# Mutating a nanobody against a phosphatase-like domain

The target is the beta-lactamase hydrolase-like protein phosphatase-like domain-containing protein from Rhodobacterales.

Target sequence: MDIRYLTPDFAVSPQIDPAQMPALREAGFTDILCNRPDDEVDADLSFAAMGRAAEAEGLRLHANPIVNGAMTEDNIAAQRRVADAGTKVLAYCRSGTRSTVAWALAMAGTMPTDAIVTAAAQSGYDIRPLAAQIDQRAPG

Starting nanobody, numbered sequentially along the chain: QVQLVESGGALVQPGGSLRLSCAASGFTSKALEMRWYRQAPGKEREWVAGMDKAYGVTSYEDSVKGRFTISRDDARNTVYLQMNSLKPEDTAVYYCNVFSSRDYWGQGTQVTVSS

Modelled complex:
Amino acid sequence: MDIRYLTPDFAVSPQIDPAQMPALREAGFTDILCNRPDDEVDADLSFAAMGRAAEAEGLRLHANPIVNGAMTEDNIAAQRRVADAGTKVLAYCRSGTRSTVAWALAMAGTMPTDAIVTAAAQSGYDIRPLAAQIDQRAPG
Amino acid sequence: QVQLVESGGALVQPGGSLRLSCAASGFTSKALEMRWYRQAPGKEREWVAGMDKAYGVTSYEDSVKGRFTISRDDARNTVYLQMNSLKPEDTAVYYCNVFSSRDYWGQGTQVTVSS
């Protein structure tokens, strides 16, 4: 299990297994954010299957599927809403990259761009190529 | 036909460097996630480094951060893994992986770090 904290309450991960839900509960997570579209996975890793495993552990599973290379404004807004809910969230996709990018774009303006980039870098994601896009999204 | 061919694996001393290559052909999608994995004897295959072409983001497993660098040569359709400051713990078969609607794997290349 490969948990990458962007903040104390928002972490990202590569694809997780339904069997890992008890470990995620033990780590203090309450909310799981699925950024992976169902057409990338077999049925046992579908949103529905992950949802049953999450519910069995009392975890809430949220859907925000991000198509690789086609991240939308709705994706960024949904990532922001879950990040802002005040709960401990694990977001996942195939590698954690889309989950991290959506978070970084969602946090634009709420903290300095270099702080966003540093948080991702500390978790193993070099998002420096996105710094200009993050700046552009920051209000004023 | 999708093909991935890894090369560059060798026997090296601790502290040495290697550059692995993965030549990719036959892909029908331009939005590619490219990754290196490794598998030591008796261990599960583990992710090492990744590159997302859509966002230009690279990512690394904690034990290799600062020592390994993934890069891409689009003209040659080749992904590289530059491995510096090699340790005996880096000994493994290294696999190239590409995701484009499904996973594609290369045959692997052996890296051995030993004095």

All structures and effects on binding described here come from a prediction model, not from laboratory experiments.

## E33R + V57I + S59A

The starting design is the first reference. Its Glu33, in CDR1, hydrogen-bonds to the target's Asn68 and forms salt bridges with Arg94 and Arg98. In CDR2, Val57 rests against the target's Thr97, Ile127 and Leu130, and Ser59 against Tyr125.

With these mutations, the modelled complex seems far more loosely bound. No reliable pose emerges. Placing arginine beside the target's arginines plausibly causes repulsion, although that change is not tested alone.

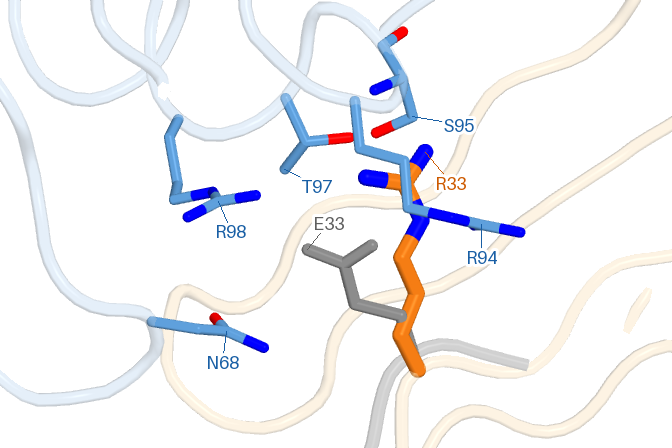
E33R overlaid on the reference pose near target Asn68, Arg94 and Arg98, with the old side chain gray, the new one orange and target residues blue. Throughout, dashed lines are the polar contacts of just the one model drawn; the text goes by what most predictions agree on, which may be fewer bonds.

## D52P + F99I + D103G

Asp52 in CDR2 touches the target's Thr97. In CDR3, Phe99 lies against the target's Glu40 and Arg94, while Asp103 forms a salt bridge with Arg94.

The predicted verdict is a severely impaired binder, with no dependable placement. Glycine removes a charge partner for Arg94, and proline may distort CDR2.

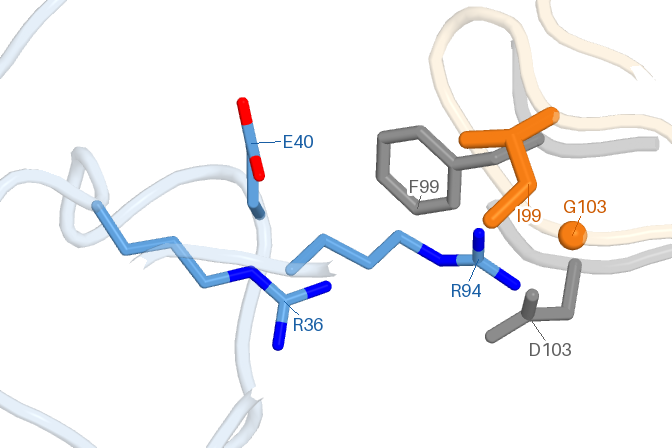
F99I and D103G overlaid on the reference pose near target Glu40 and Arg94.

## A31V + L32I + T58S + F99I

Ala31 and Leu32 in CDR1 have no steady target contact. Thr58 in CDR2 makes a backbone-to-backbone hydrogen bond with the target's Asp126, and Phe99 meets Glu40 and Arg94.

Incorporating these mutations is predicted to boost affinity, and this candidate becomes the reference. Ile32 now reaches the target's Asn68, Ser58 keeps the backbone bond, Val31 stays clear and Ile99 only grazes Arg94. Yet Glu33 loses its salt bridges, and the binder's Arg35 loses a hydrogen bond to target Ser95, so the contacts do not readily explain the gain.

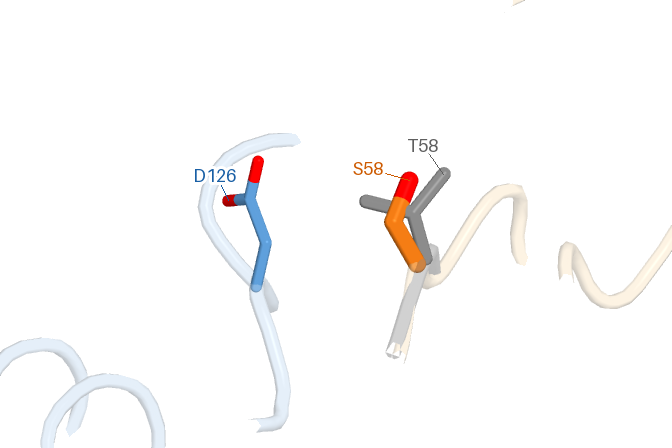
T58S beside target Asp126.

## I32L + E33Q + S58N

Ile32 touches the target's Asn68, Glu33 brushes Arg94 and Ser95, and Ser58 bonds to the backbone of Asp126.

Should these mutations be made, recognition of the target is expected to deteriorate sharply. The model cannot place the binder with confidence. Glu33's charge may matter even without a salt bridge, but the other mutations could also be responsible.

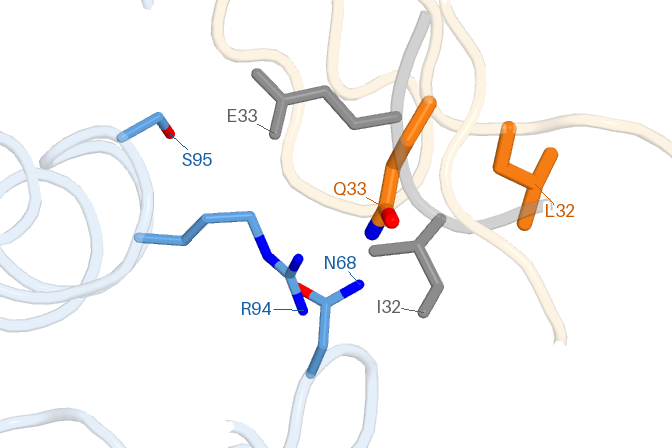
E33Q and I32L overlaid on the reference pose near target Asn68, Arg94 and Ser95.

## D52N

This mutation swaps an acid for an amide at Asp52, which sits against the target's Thr97.

The computed binding verdict is much worse. Asn52 keeps that contact and adds a hydrogen bond to target Asn68, while the binder's Val57 and Ile99 gain contact with Leu130 and Arg94, respectively. These additions do not explain the decline. Perhaps this binder can ill afford to lose negative charge near an arginine-bearing surface.

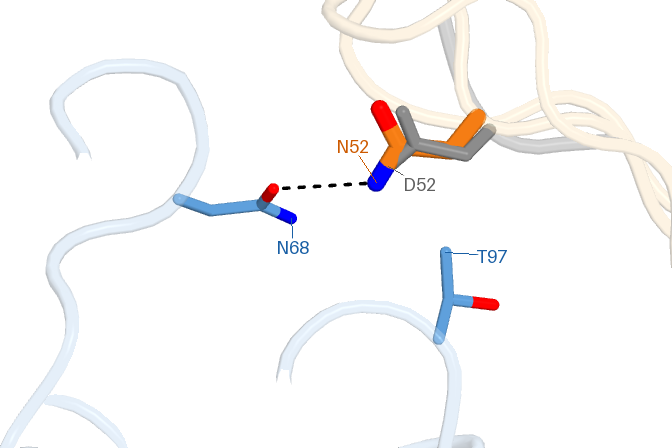
D52N with target Asn68 and Thr97.

## S59Y

Ser59 is a small CDR2 residue touching the target's Tyr125.

With S59Y, the modelled complex seems more tightly bound, and the mutation joins the reference. Tyr59 spans the target's Ser95 and Tyr125, probably filling space that serine leaves empty. The binder's Glu33 also regains its salt bridge with Arg94, and framework Trp47 settles against target Arg4.

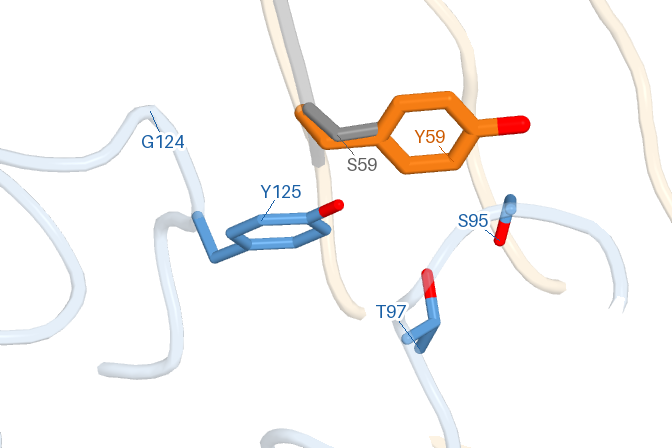
S59Y with target Ser95 and Tyr125.

## R35E + Y55T + V57R + Y59T

Arg35 in CDR1 sits near the target's like-charged Arg94. Tyr55 in CDR2 hydrogen-bonds to the backbone of target Gly69 and leans on Met71 and Val101. Val57 contacts the target's Thr97 and Ile127, and Tyr59 covers Ser95 and Tyr125.

This candidate is predicted to be a greatly impaired binder, and it has no trustworthy pose. Removing both rings and putting a charge against Ile127 probably overwhelms any benefit from reversing the charge at 35.

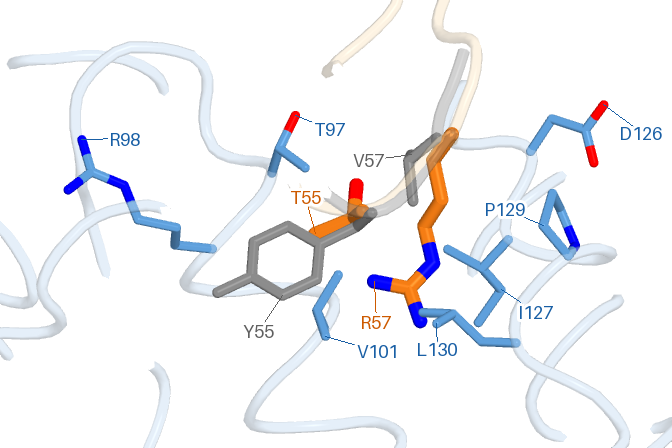
Y55T and V57R overlaid on the reference pose near target Thr97, Val101 and Ile127.

## Y55W

Tyr55 bonds to the target's Gly69 backbone and contacts Met71 and Val101. Tryptophan offers a larger ring system without the hydroxyl.

Incorporating Y55W is predicted to reduce affinity substantially. Trp55 reaches the target's Met71, Arg98, Val101 and Leu130 but gives up Gly69. In this setting, the wider contact may not repay the lost hydrogen bond.

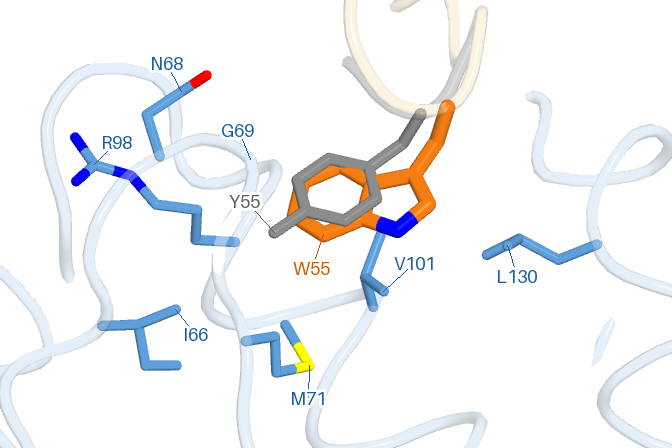
Y55W with target Gly69, Met71, Arg98, Val101 and Leu130.

## R35E + D52N + I99Y

The binder's Arg35 lies close to the target's Arg94, which Ile99 also touches. Asp52 rests against target Thr97.

Should these mutations be made, recognition is expected to improve, and all are carried forward. Glu35 forms a salt bridge with Arg94. Tyr99 lies against that arginine and hydrogen-bonds to the backbone of target Glu40, while Asn52 bonds to Asn68. The binder's Asn97 and Asp103 also engage Arg94 again.

Turning repulsion into attraction is a likely contributor, though no mutation is isolated. D52N fares badly alone, so its partners may compensate for it or change its effect.

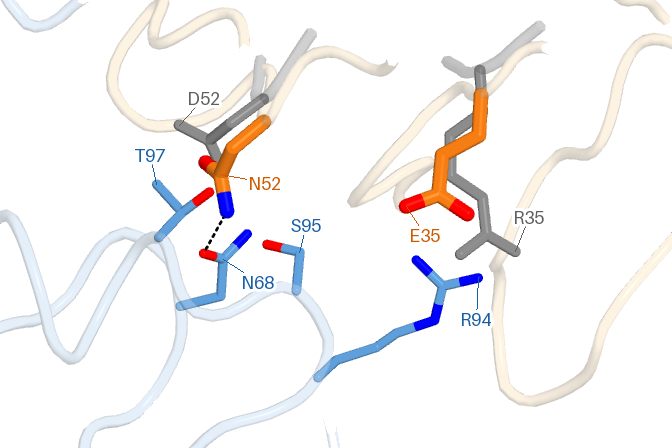
D52N and R35E with target Asn68, Arg94 and Thr97.

## I32R + E33H + Y59N + D103I

Ile32 contacts the target's Asn68, and Tyr59 covers Ser95 and Tyr125. Glu33 and Asp103 both form salt bridges with target Arg94, and Glu33 also hydrogen-bonds to Ser95.

The computed binding verdict is far worse, and the binder's position is left uncertain. Stripping acids from around Arg94 while adding an arginine probably spoils the charge match, and the ring at 59 is lost too.

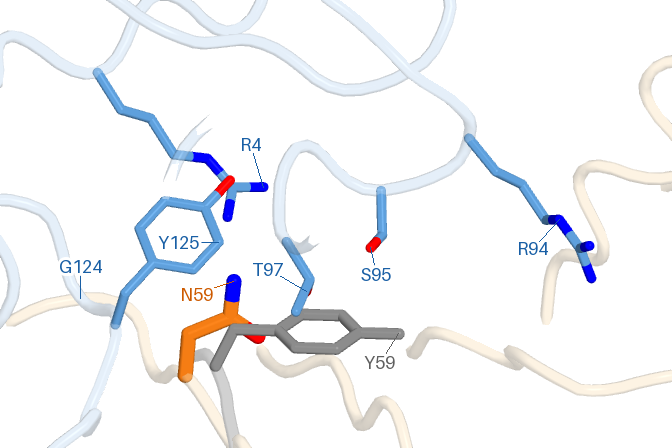
Y59N overlaid on the reference pose near target Ser95 and Tyr125.

## Y59A

Alanine trims Tyr59, which spans the target's Ser95 and Tyr125, to a methyl group.

With Y59A, the modelled complex seems much more loosely bound. Ala59 retains only Tyr125, and the binder's Glu33 trades its Arg94 salt bridge for a hydrogen bond to target Asn68. Together with S59Y, this suggests that the ring both fills space and helps keep Glu33 paired with Arg94.

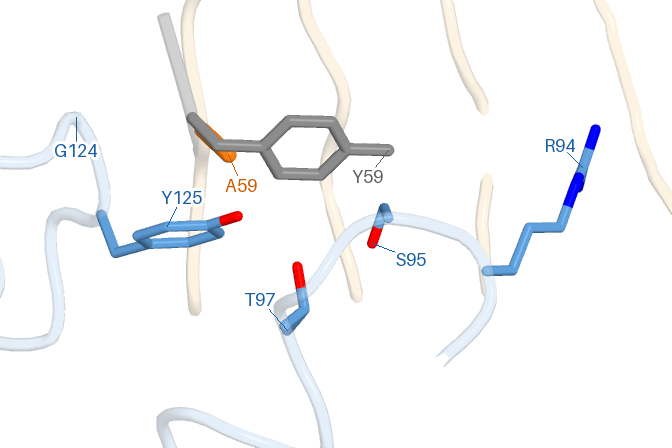
Y59A with target Arg94, Ser95 and Tyr125.

## N52D + A54S + Y55N + Y99R

In CDR2, Asn52 and Ala54 meet the target's Asn68, with Asn52 also touching Thr97, and Tyr55 engages Gly69, Met71 and Val101. Tyr99 contacts the target's Glu40 and Arg94.

The prediction is a badly impaired binder with no convincing pose. Asparagine at 55 probably covers the hydrophobic patch poorly, and arginine at 99 may repel Arg94.

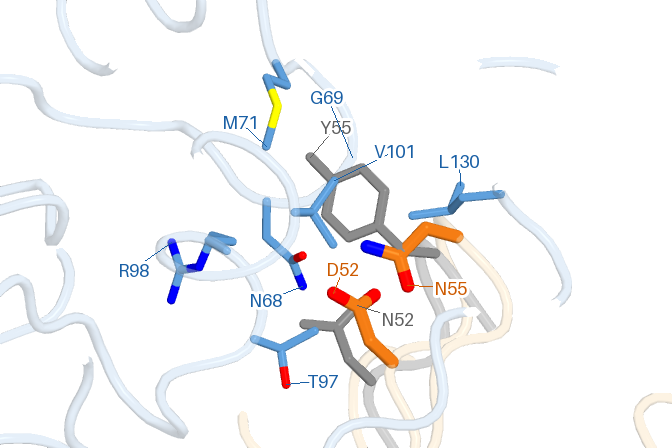
Y55N and N52D overlaid on the reference pose near target Asn68, Met71 and Val101.

## Y55W with Glu35, Asn52 and Tyr99 present

Tyr55 still bonds to the target's Gly69 backbone and rests against Met71 and Val101.

Incorporating Y55W here is predicted to boost affinity, giving a new reference. Trp55 again contacts the target's Met71, Arg98, Val101 and Leu130, but now also lies against Asn68 and Gly69. The hydrogen bond is lost both times, so its loss alone cannot decide the outcome. The intervening mutations may seat CDR2 so that the larger ring fits more fully.

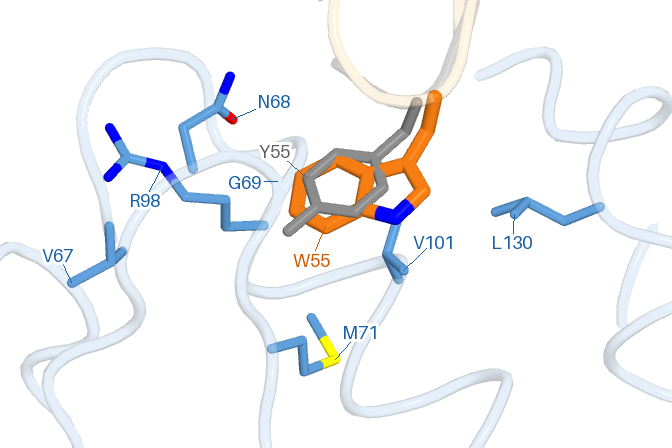
Y55W with target Asn68, Gly69, Met71, Arg98, Val101 and Leu130.

## G56L + Y59F + Y99R + D103K

Gly56 in CDR2 skims the target's Pro129, and Tyr59 covers Ser95 and Tyr125. Tyr99 bonds to target Glu40 and touches Arg94, the salt-bridge partner of Asp103.

Should these mutations be made, recognition is expected to deteriorate greatly. Leu56 rests against Pro129 and Phe59 preserves the ring contacts. However, Arg99 brings positive charge near the target's Arg36 and Arg94, and Lys103 has no stable partner, making charge mismatch the likeliest cause.

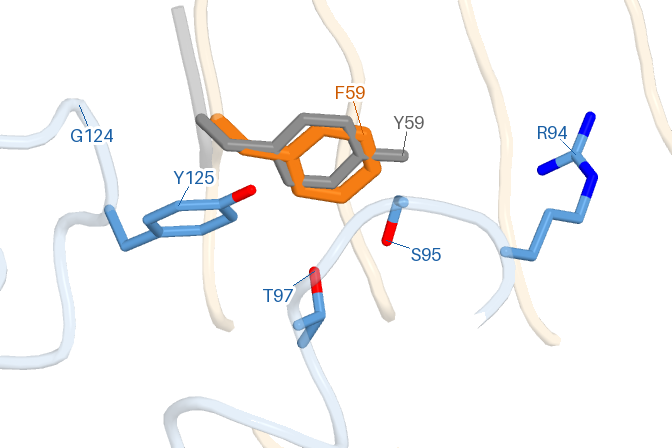
Y59F with target Ser95 and Tyr125.

## N52H + S58D + Y99W

Asn52 bonds to the target's Asn68 and touches Thr97. Ser58 bonds to the backbone of target Asp126, and Tyr99 to that of Glu40, while also touching Arg94.

The computed binding verdict is much worse. His52 and Asp58 keep the existing bonds, but Asp58 puts a like charge beside Asp126. Trp99 touches Glu40 and Arg94 without the hydrogen bond. The binder's Ala54 and Trp55 also lose Asn68, and Trp55 exchanges Gly69 for Thr97. Repulsion, the missing bond and a shifted CDR2 could each contribute.

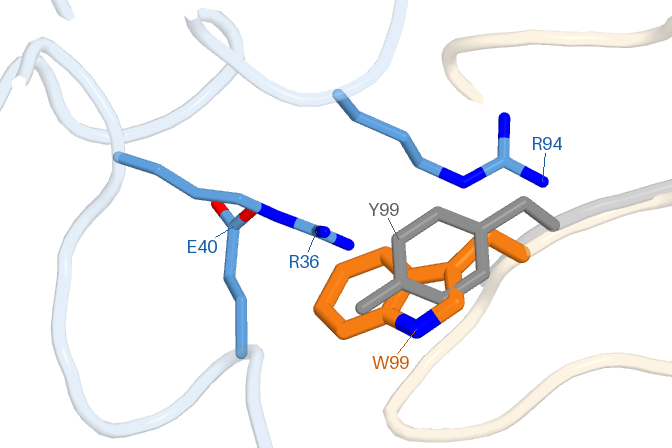
Y99W with target Glu40 and Arg94.

## A54S + V57P + S58T + Y99R

Ala54 touches the target's Asn68, Val57 meets Thr97 and Ile127, Ser58 bonds to Asp126, and Tyr99 engages Glu40 and Arg94.

With these mutations, the modelled complex seems far more loosely bound, and no firm pose is found. Proline may disturb the backbone pairing next door at 58, and Arg99 again risks repelling the target's Arg94.

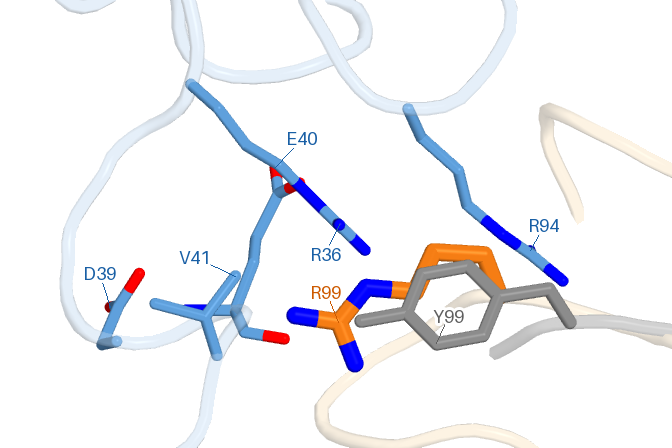
Y99R overlaid on the reference pose near target Arg36, Glu40 and Arg94.

## The final design and what the target wants

The best design carries A31V + L32I + R35E + D52N + Y55W + T58S + S59Y + F99Y. It has a confidently modelled interface and is predicted to bind far better than the start.

Final sequence: QVQLVESGGALVQPGGSLRLSCAASGFTSKVIEMEWYRQAPGKEREWVAGMNKAWGVSYYEDSVKGRFTISRDDARNTVYLQMNSLKPEDTAVYYCNVYSSRDYWGQGTQVTVSS

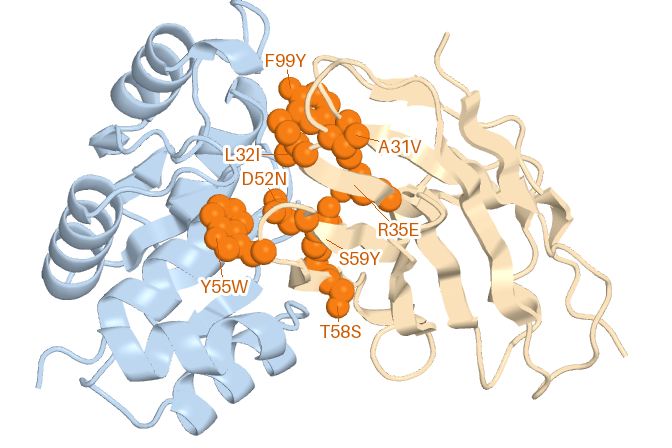
The final complex, with the target pale blue, the binder pale orange and side chains that differ from the start as orange spheres.

The predictions favor surrounding the target's Arg94 with acids at binder positions 33, 35 and 103, supported by Asn97 and by Tyr99, which also bonds to target Glu40.

In CDR2 they favor tyrosine at 59 against the target's Ser95 and Tyr125, and a large aromatic at 55 against Met71 and Val101. Tryptophan at 55 and asparagine at 52 appear in improved candidates only alongside Glu35 and Tyr99. The best design retains compact, nonpolar Val57 against target Ile127, and backbone bonds from Ser58 and Tyr60 to target Asp126 and Gly124, respectively.

The predictions disfavor shrinking Tyr59. Less certainly, because these changes come in groups, they argue against positive charge near the target's Arg94, an acid beside Asp126, small residues at 55 and proline in CDR2.